# Varying a minibinder against the phosphocarrier protein NPr

Our target is the phosphocarrier protein NPr from Tautonia.

Target sequence: MPSDLRDPRHPAAPPGGRRRTGPPMSQDPHLARRRVEITNAYGLHLRPAEKFVGLAGRFVAEVRVRHEGREFNGKSILDLMSLAAECGTWLEVEALGPDAEAAVAALAELVAARFGEEANPAPCPPPATDPGPAGGLRP

Starting binder: EFDEFDKLIKYLKKKGKKYLADILEYLKELVEKLDNDDDHKIDSDQLDQLIKVFKKFKKKMGKEDPEEAEFLEMLIEILEFIKKKLK

A model of the two together, with the target as the first chain:
């Protein structure tokens, strides 16, 4: 397709001023989506599900979670737990409503922060060198 | 039995565990449907899924979070009671 160089004789030479009031680069603010990965070791068990629902409930938007063609109500703790997402699971978080972008962003941050479960919720102890740390019960 | 639900729900709310109390409220409603002969309004497949999921997480959390595992066990027992009554 030879519109390769966009024909320099034919540039978008908008003489009549600016016609790009800047269609938003973002999508419809009433619908937002984000793919997230569950990376906390025990997955979407009761505590993470509780945190997810509690956060989702702060937004007016409907919140849906999708996985492998199934849809779950992101404001229902039982529905989310029935999803049984394990570590390594990718989910799609979707929000529909006036604060959809804020809802998706907040929920994605919660998932990325592993629902506040710390770096070693299920440590795999290194098999090697265990020199007996001098003070360490736990950090 | 019905009094035990209300006592536990009230206790959880006093402890600031609102979402755990909400789960018990839902289960209490299912039991009420059984008592009022409204069991046709209970989705048996959903019960089976919840039981399966709760058993899975109870096993995972038994060492890492025994309090959650105990709560999940209680939920499993209630769900299995409801399922048994649907038979």
């Amino acid at each position: 397709m030879p519109s390769d160089l966009r024909d320099p004789r034919h540039p978008a030479a908008p003489p009549g001023g600016r016609r790009r009031t800047g269609p938003p680069m973002s999508q419809d603010p009433h619908l937002a989506r984000r793919r997230v990965e569950i990376t906390n070791a025990y997955g979407l068990h009761l505590r993470p599900a509780e945190k997810f629902v509690g956060l989702a409930g702060r937004f007016v938007a409907e919140v849906r979670v999708r996985h492998e063609g199934r849809e779950f109500n992101g404001k229902s703790i039982l529905d989310l737990m029935s999803l049984a997402a394990e570590c390594g699971t990718w989910l799609e978080v979707e929000a529909l409503g006036p604060d959809a972008e804020a809802a998706v962003a907040a929920l994605a941050e919660l998932v990325a922060a592993r629902f506040g479960e710390e770096a070693n919720p299920a440590p795999c102890p290194p098999p090697a060198t265990d020199p007996g740390p001098a003070g360490g019960l736990r950090p | 039995e019905f009094d035990e639900f209300d006592k536990l729900i009230k206790y959880l709310k006093k402890k600031g565990k609102k979402y755990l109390a909400d789960i018990l409220e839902y289960l209490k409603e299912l039991v009420e449907k059984l008592d009022n002969d409204d069991d046709h309004k209970i989705d048996s497949d959903q019960l089976d899924q919840l039981i399966k999921v709760f058993k899975k997480f109870k096993k995972k959390m038994g060492k890492e979070d025994p309090e959650e595992a105990e709560f999940l066990e209680m939920l499993i027992e209630i769900l299995e009671f409801i399922k048994k009554k649907l038979k």

Every structure here, and every rise or fall in binding, comes from computation rather than experiment.

## Lys60Met, Phe71Tyr and Leu72Gln

We begin with Lys60Met in the binder's third helix, together with Phe71Tyr and Leu72Gln in its fourth. Computed binding goes down sharply.

Met60 lies against the target's Tyr42, just as the lysine does. Tyr71, however, only grazes the target's Leu46, where phenylalanine sits snugly, and Gln72 meets Leu46 whereas leucine brushes Met81. Perhaps these nonpolar target residues dislike the added polar groups, though we cannot separate the three changes. The starting design remains our baseline.

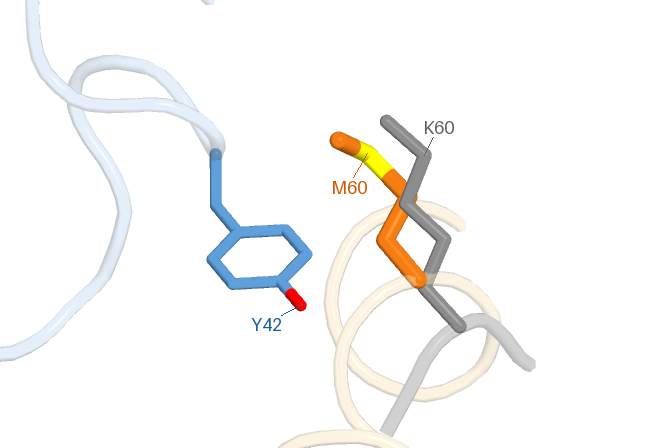
Lys60Met beside the target's Tyr42, with the old binder laid onto the new pose; the old side chain is gray, the new one orange and target residues blue. Only one of the repeated predictions is pictured each time, with dashes for its possible hydrogen bonds; the discussion ignores those that don't recur across predictions.

## Met61Phe

Next, Met61Phe puts a ring into the third helix, and the modelled interaction gets much weaker.

Both side chains rest on the target's Tyr42 and His45. The losses come over in the binder's second helix, where Tyr19 lets go of the target's Val53 and Gly54, and Leu20 leaves Leu46. One reading is that a rigid ring cannot settle where flexible methionine does, and nudges the binder out of place. We keep methionine.

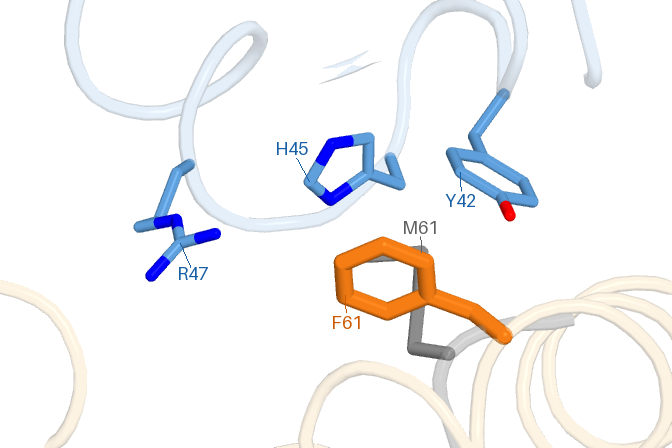
Met61Phe with the target's Tyr42, His45 and Arg47.

## Lys63Asn

With Lys63Asn, in the loop after the third helix, computed binding stays about level. Neither side chain makes lasting contact with the target, so removing this charge has little to disturb. The baseline stands.

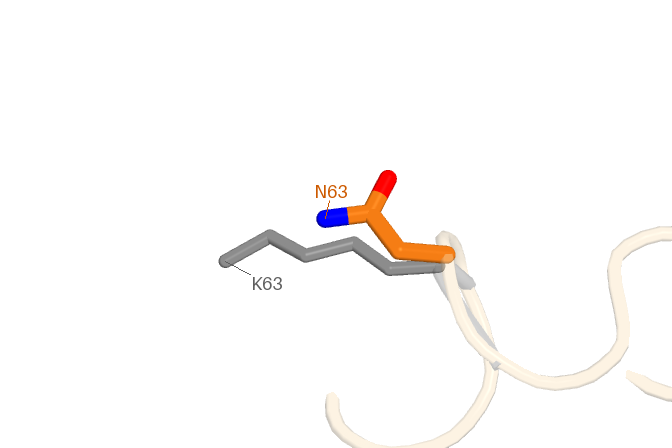
Lys63Asn, with no target residue near enough to draw.

## Tyr19His and Leu20Gln

Now take two neighbors in the second helix, Tyr19His and Leu20Gln. The modelled interaction gets stronger.

Tyr19 lies across the target's Glu50, Val53 and Gly54. The smaller histidine keeps Glu50 and Val53, and trades Gly54 for Ile77. Gln20 preserves leucine's contact with the target's Leu46 and adds a hydrogen bond to Glu50. Glutamine plausibly suits this border, offering carbon atoms to a nonpolar neighbor and an amide to an acidic one. Either change could be responsible, and both enter the baseline.

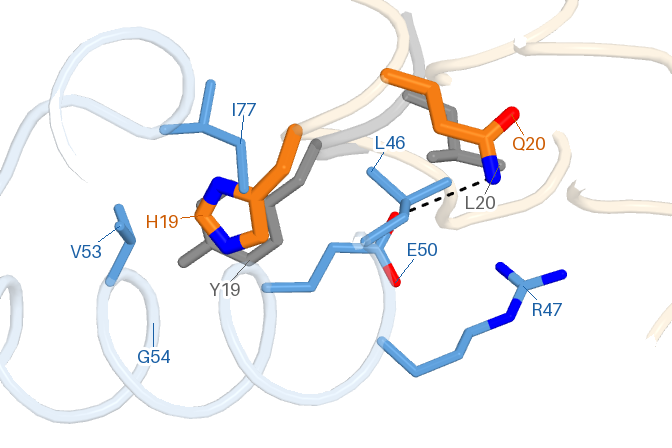
Tyr19His and Leu20Gln among the target's Leu46, Glu50, Val53, Gly54 and Ile77.

## Gln49His

In the third helix we try Gln49His, and computed binding goes up.

In the baseline, Gln49 forms a hydrogen bond to the backbone of the target's Ser82. Histidine keeps that bond and also nestles against the serine. The likely advantage is that one side chain supplies both a polar group and a flat surface for close contact. We carry His49 forward.

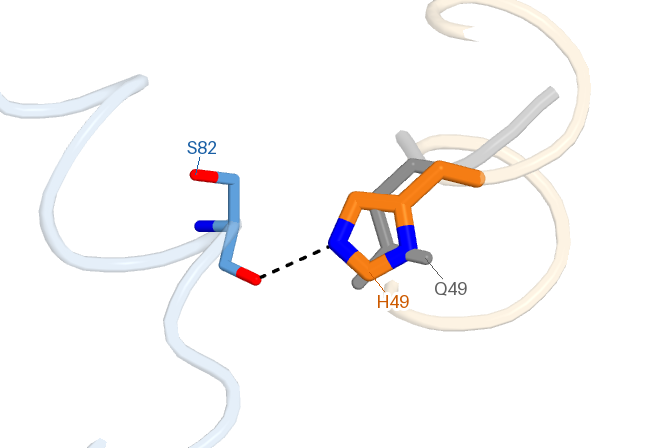
Gln49His next to the target's Ser82.

## Leu72Ala

What happens when Leu72Ala trims a side chain in the fourth helix? Computed binding goes down a long way.

Leucine only skims the target's Met81, and alanine has no stable contact, yet the whole binder shifts. Its His19 leaves the target's Val53 and Ile77 for Arg47, its Gln20 slips off Leu46, and its Asp22 ends up near the like-charged Glu50. I would infer that Leu72 supports the shape that presents the other side chains. We keep it.

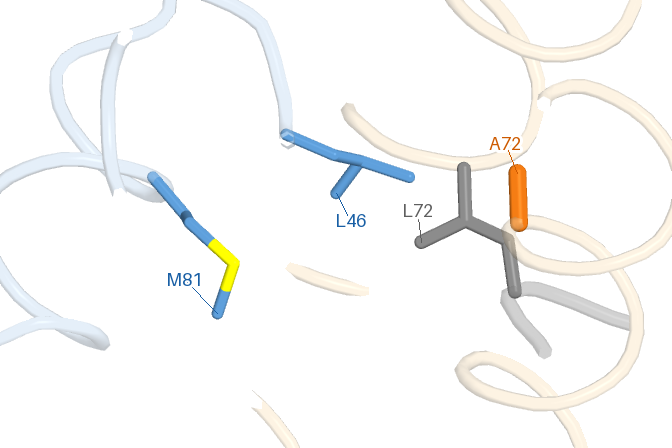
Leu72Ala with the target's Leu46 and Met81.

## Asp65Ser and Glu68Asp

This variant pairs Asp65Ser in the loop with Glu68Asp in the fourth helix. The modelled interaction becomes far weaker.

Asp65 forms a salt bridge with the target's Arg47, and serine gives it up. Now look at how much Glu68 does. It also pairs with Arg47, lies against the target's His45 and Leu46, and hydrogen-bonds to His45 and the Leu46 backbone. Aspartate, one carbon shorter, retains only the salt bridge. Reach seems to matter as well as charge, although either change may contribute. Neither is kept.

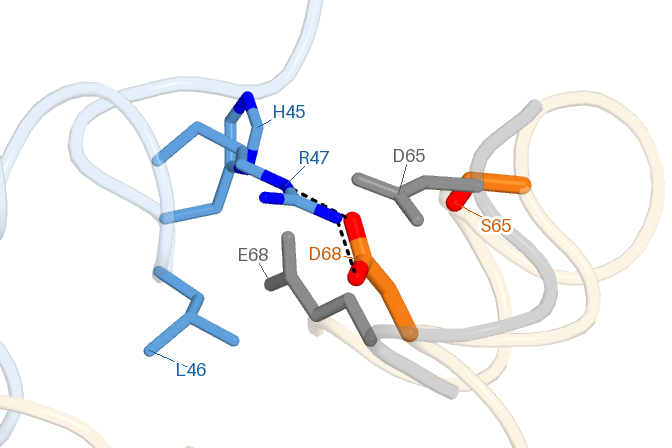
Glu68Asp and Asp65Ser facing the target's His45, Leu46 and Arg47.

## Glu64Val and Glu68Asn

Staying in this region, we combine Glu64Val with Glu68Asn, and computed binding goes down steeply.

In the loop, Val64 still touches the target's Tyr42 but cannot form glutamate's hydrogen bond to it. Asn68 keeps a hydrogen bond to the target's His45 and contact with Leu46, while losing the backbone bond and the bridge to Arg47. Shortening residue 68 is common to this variant and the previous one, which makes it a suspect without isolating it. The baseline is unchanged.

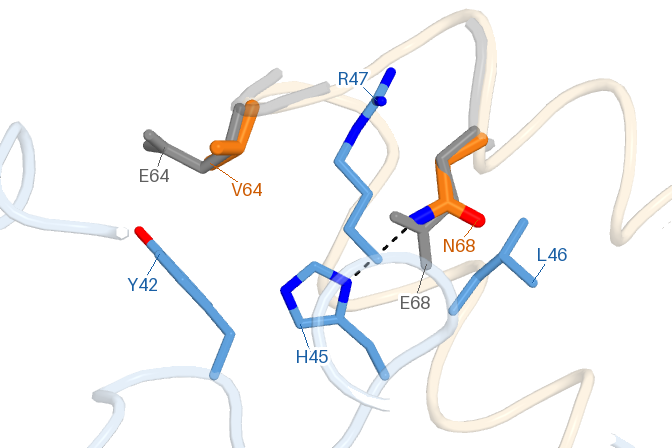
Glu68Asn and Glu64Val with the target's Tyr42, His45, Leu46 and Arg47.

## Leu50Glu and Phe71Ile

Leu50Glu in the third helix comes with Phe71Ile in the fourth. The result is a much weaker modelled interaction.

Leu50 touches the target's Ser82, and glutamate touches both Ser82 and Leu78. That puts a charge against a nonpolar side chain, probably at a cost in lost hydration. Ile71 still meets the target's Leu46, but the binder's Gln20 loses both Leu46 and its bond to Glu50, and His19 loses Val53. We cannot apportion the damage, and we discard both changes.

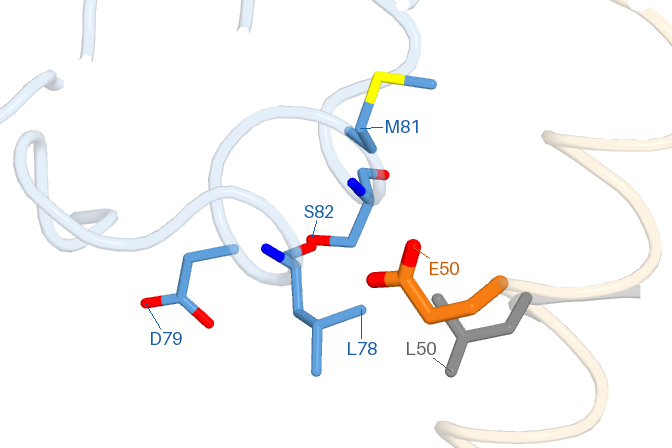
Leu50Glu near the target's Leu78, Asp79, Met81 and Ser82.

## Asp22Asn

Asp22Asn swaps an acid for its amide in the second helix, and computed binding goes down. Aspartate makes only glancing contact with the target's Ile77, and asparagine makes none that persists. So small a difference in contacts does not really explain the result. Asp22 stays.

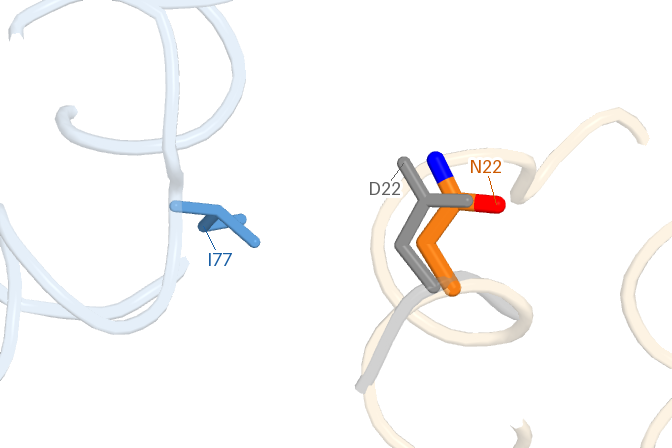
Asp22Asn near the target's Ile77.

## Lys56Arg

For Lys56Arg, in the third helix, the modelled interaction is about as strong as before. Both side chains form a salt bridge with the target's Glu86, so either long, positive residue appears to serve. The baseline retains lysine.

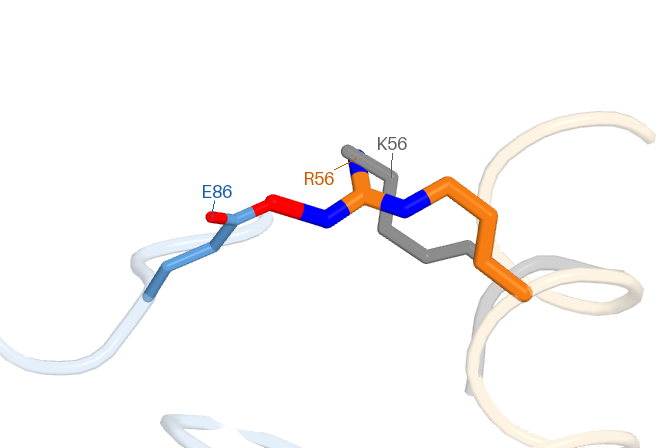
Lys56Arg opposite the target's Glu86.

## Ile23Val

Ile23Val removes a single methyl group from the second helix. Computed binding goes down by a large margin.

Valine touches the same target residues as isoleucine, Ile77 and Leu78, so the partners alone do not account for this. Nonpolar contacts depend on close fit, and the smaller side chain may leave a gap. We stay with isoleucine.

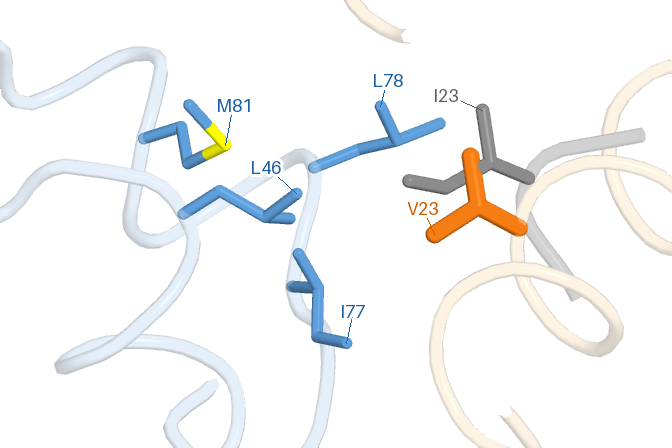
Ile23Val among the target's Leu46, Ile77, Leu78 and Met81.

## Glu64Gln

Back in the loop, Glu64Gln leaves computed binding essentially unchanged. Glutamine lies against the target's Tyr42 and hydrogen-bonds to it, as glutamate does. The negative charge seems dispensable here, and the baseline stays as it is.

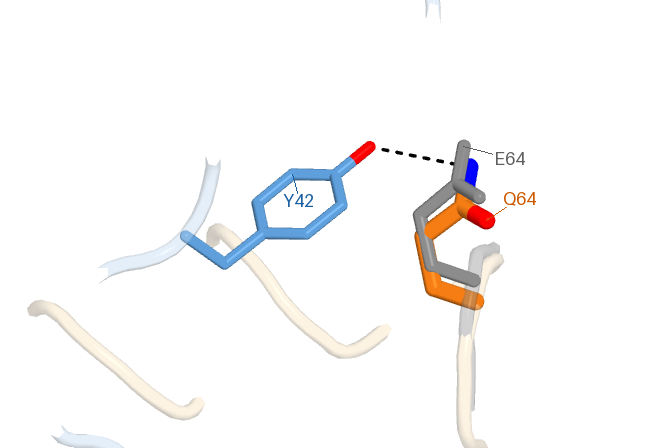
Glu64Gln beside the target's Tyr42.

## Lys56Tyr and Leu72Pro

When Lys56Tyr is combined with Leu72Pro, the modelled interaction gets far weaker.

The prediction cannot place this variant reliably on the target, so we have no new contacts to read. Chemically, tyrosine lacks the charge for lysine's salt bridge to the target's Glu86. Proline tends to break helices, and it replaces the fourth-helix leucine that brushes the target's Met81. Either could hurt, and we take neither.

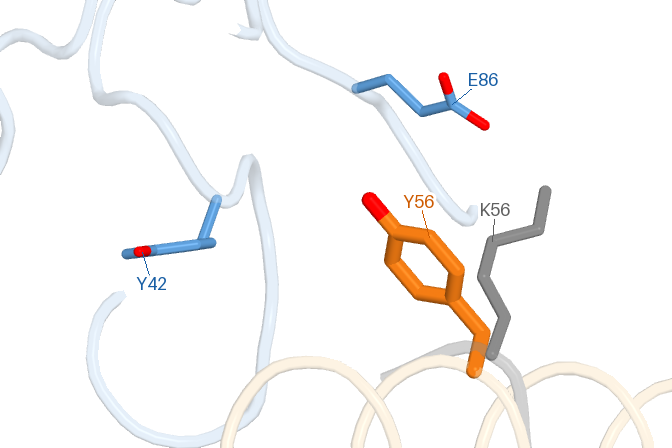
Lys56Tyr with the target's Tyr42 and Glu86, the variant laid onto the earlier design's pose.

## Glu64Lys and Glu67Asp

Here Glu64Lys reverses a loop charge while Glu67Asp shortens an acid in the fourth helix. Computed binding holds roughly steady.

Lys64 still rests on the target's Tyr42, without the hydrogen bond. Glu67 has a salt bridge to the target's Arg47, which aspartate hardly reaches. Both bonds look expendable, the latter perhaps because the binder's Asp65 and Glu68 also engage Arg47. We keep the baseline.

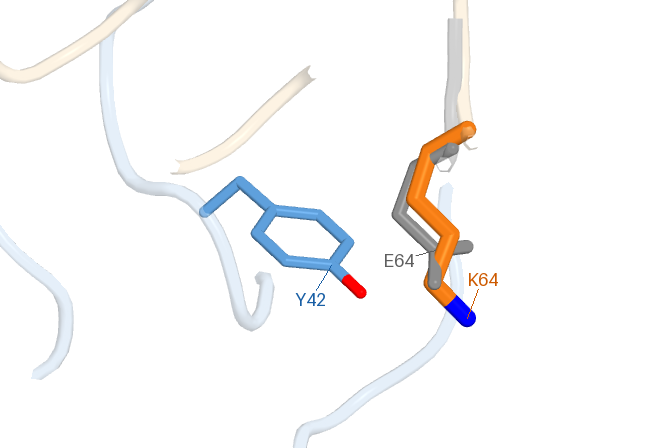
Glu64Lys next to the target's Tyr42.

## Lys15Ala, Lys17Met and Glu64Tyr

Taken together, Lys15Ala, Lys17Met and Glu64Tyr make little difference to the modelled interaction.

Binder positions 15 and 17, in the first helix and the following loop, have no lasting target contact before or after. Tyr64 leans on the target's Tyr42 and drops the hydrogen bond. This tolerance suggests that the earlier loss with Glu64Val and Glu68Asn owes more to position 68, though valine is never tested alone. None of these changes is adopted.

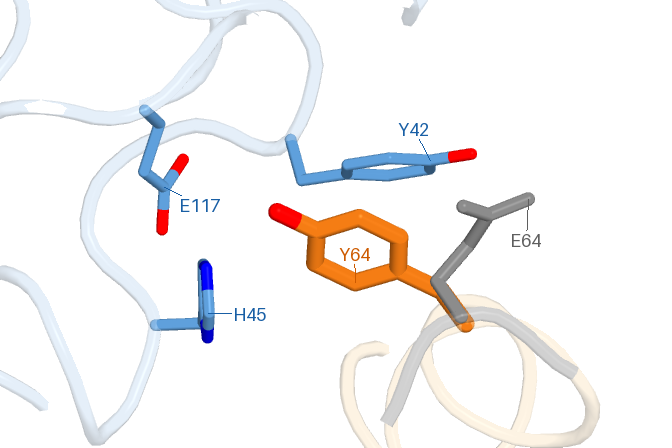
Glu64Tyr with the target's Tyr42, His45 and Glu117.

## His19Arg, Ile23Leu and Asp65Gly

Now we have His19Arg and Ile23Leu in the second helix, plus Asp65Gly in the loop. Computed binding goes down heavily.

Arg19 keeps the target's Glu50 but loses Val53 and Ile77. Leu23 holds the target's Ile77 but loses Leu78. Gly65 has no side chain to pair with the target's Arg47. The binder thus gives up both nonpolar contact and a salt bridge, and we cannot blame any one change. The baseline stands.

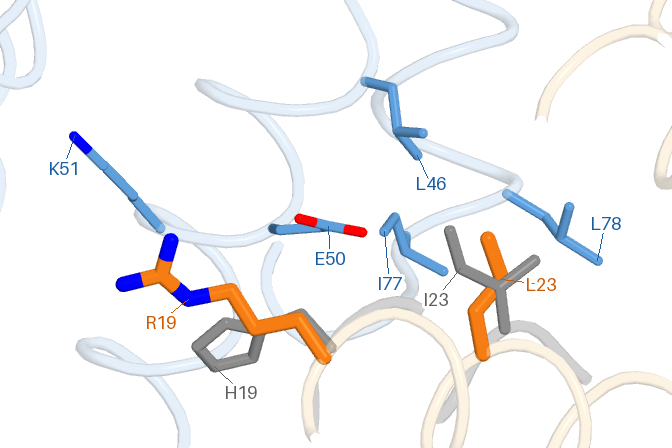
His19Arg and Ile23Leu near the target's Leu46, Glu50, Ile77 and Leu78, with the old binder laid onto the new pose.

## His19Asn, Ile23Leu and Lys56Arg

This variant combines His19Asn, Ile23Leu and Lys56Arg, and the modelled interaction gets stronger.

Asn19 touches the target's Glu50 and Ile77, releasing Val53. Leu23 this time reaches both Ile77 and Leu78, and Arg56 maintains the bridge to the target's Glu86. The binder's Gln20 loses its hydrogen bond to Glu50, so that bond is evidently not essential.

Lys56Arg alone is neutral, which points toward positions 19 and 23. Perhaps a compact residue at 19 lets leucine settle in, though the contacts do not establish this. All three changes join the baseline.

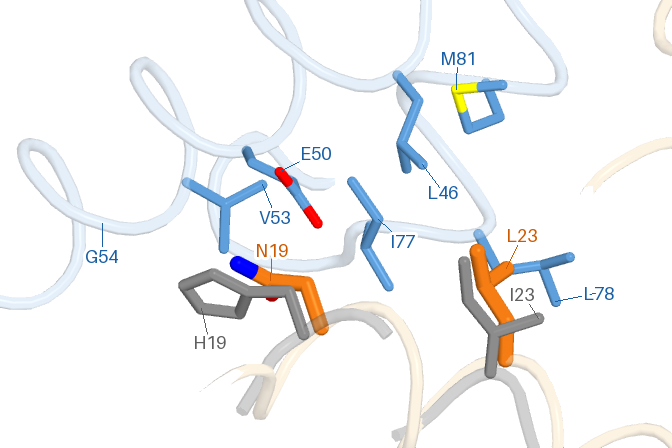
His19Asn and Ile23Leu among the target's Leu46, Glu50, Val53, Ile77, Leu78 and Met81.

## Tyr11Met

With Tyr11Met in the first helix, computed binding is much the same. Neither residue holds a contact with the target, which fits the lack of effect. We keep tyrosine.

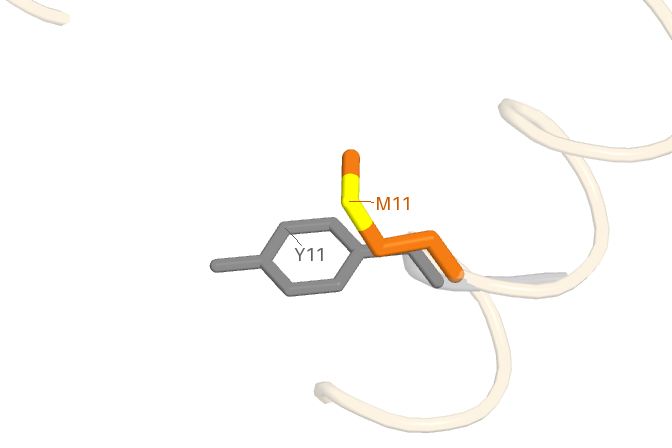
Tyr11Met, with no target residue close enough to draw.

## The resulting design

The best design overall carries Tyr19Asn, Leu20Gln, Ile23Leu, Gln49His and Lys56Arg. Its computed binding is far stronger than at the start, and its interface is predicted with confidence.

Final binder: EFDEFDKLIKYLKKKGKKNQADLLEYLKELVEKLDNDDDHKIDSDQLDHLIKVFKRFKKKMGKEDPEEAEFLEMLIEILEFIKKKLK

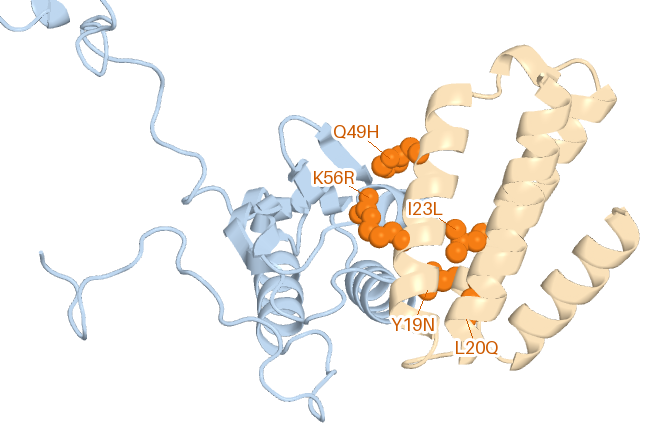
The whole final complex, with the target pale blue, the binder pale orange and side chains that differ from the start as orange spheres.

## What this target wants from a binder

The predictions favor well-fitted nonpolar side chains over the target's Leu46, Ile77, Leu78, Met81 and Ala84. The binder supplies Leu23, Tyr26, Leu50, Val53, Phe54, Phe57 and Phe71, though 26, 53, 54 and 57 are never varied. Position 23 takes leucine or isoleucine, and flexible Met61 suits the target's Tyr42 and His45.

Around that patch, they favor polar residues that also make close contact: histidine or asparagine at binder position 19, glutamine at 20, and histidine at 49 against the target's Ser82. The best design keeps Glu68 reaching the target's His45, Leu46 and Arg47, Asp65 paired with Arg47, and a positive residue at 56 facing Glu86. Binder positions 11, 15, 17, 63 and 64 appear more forgiving.

The clearest changes to avoid are valine at 23, phenylalanine at 61, alanine at 72 and, less severely, asparagine at 22. Combined changes also argue against shortening Glu68, removing Asp65, putting a charge at 50 or replacing Phe71. And even a residue with little target contact, such as Leu72, can be vital to predicted binding.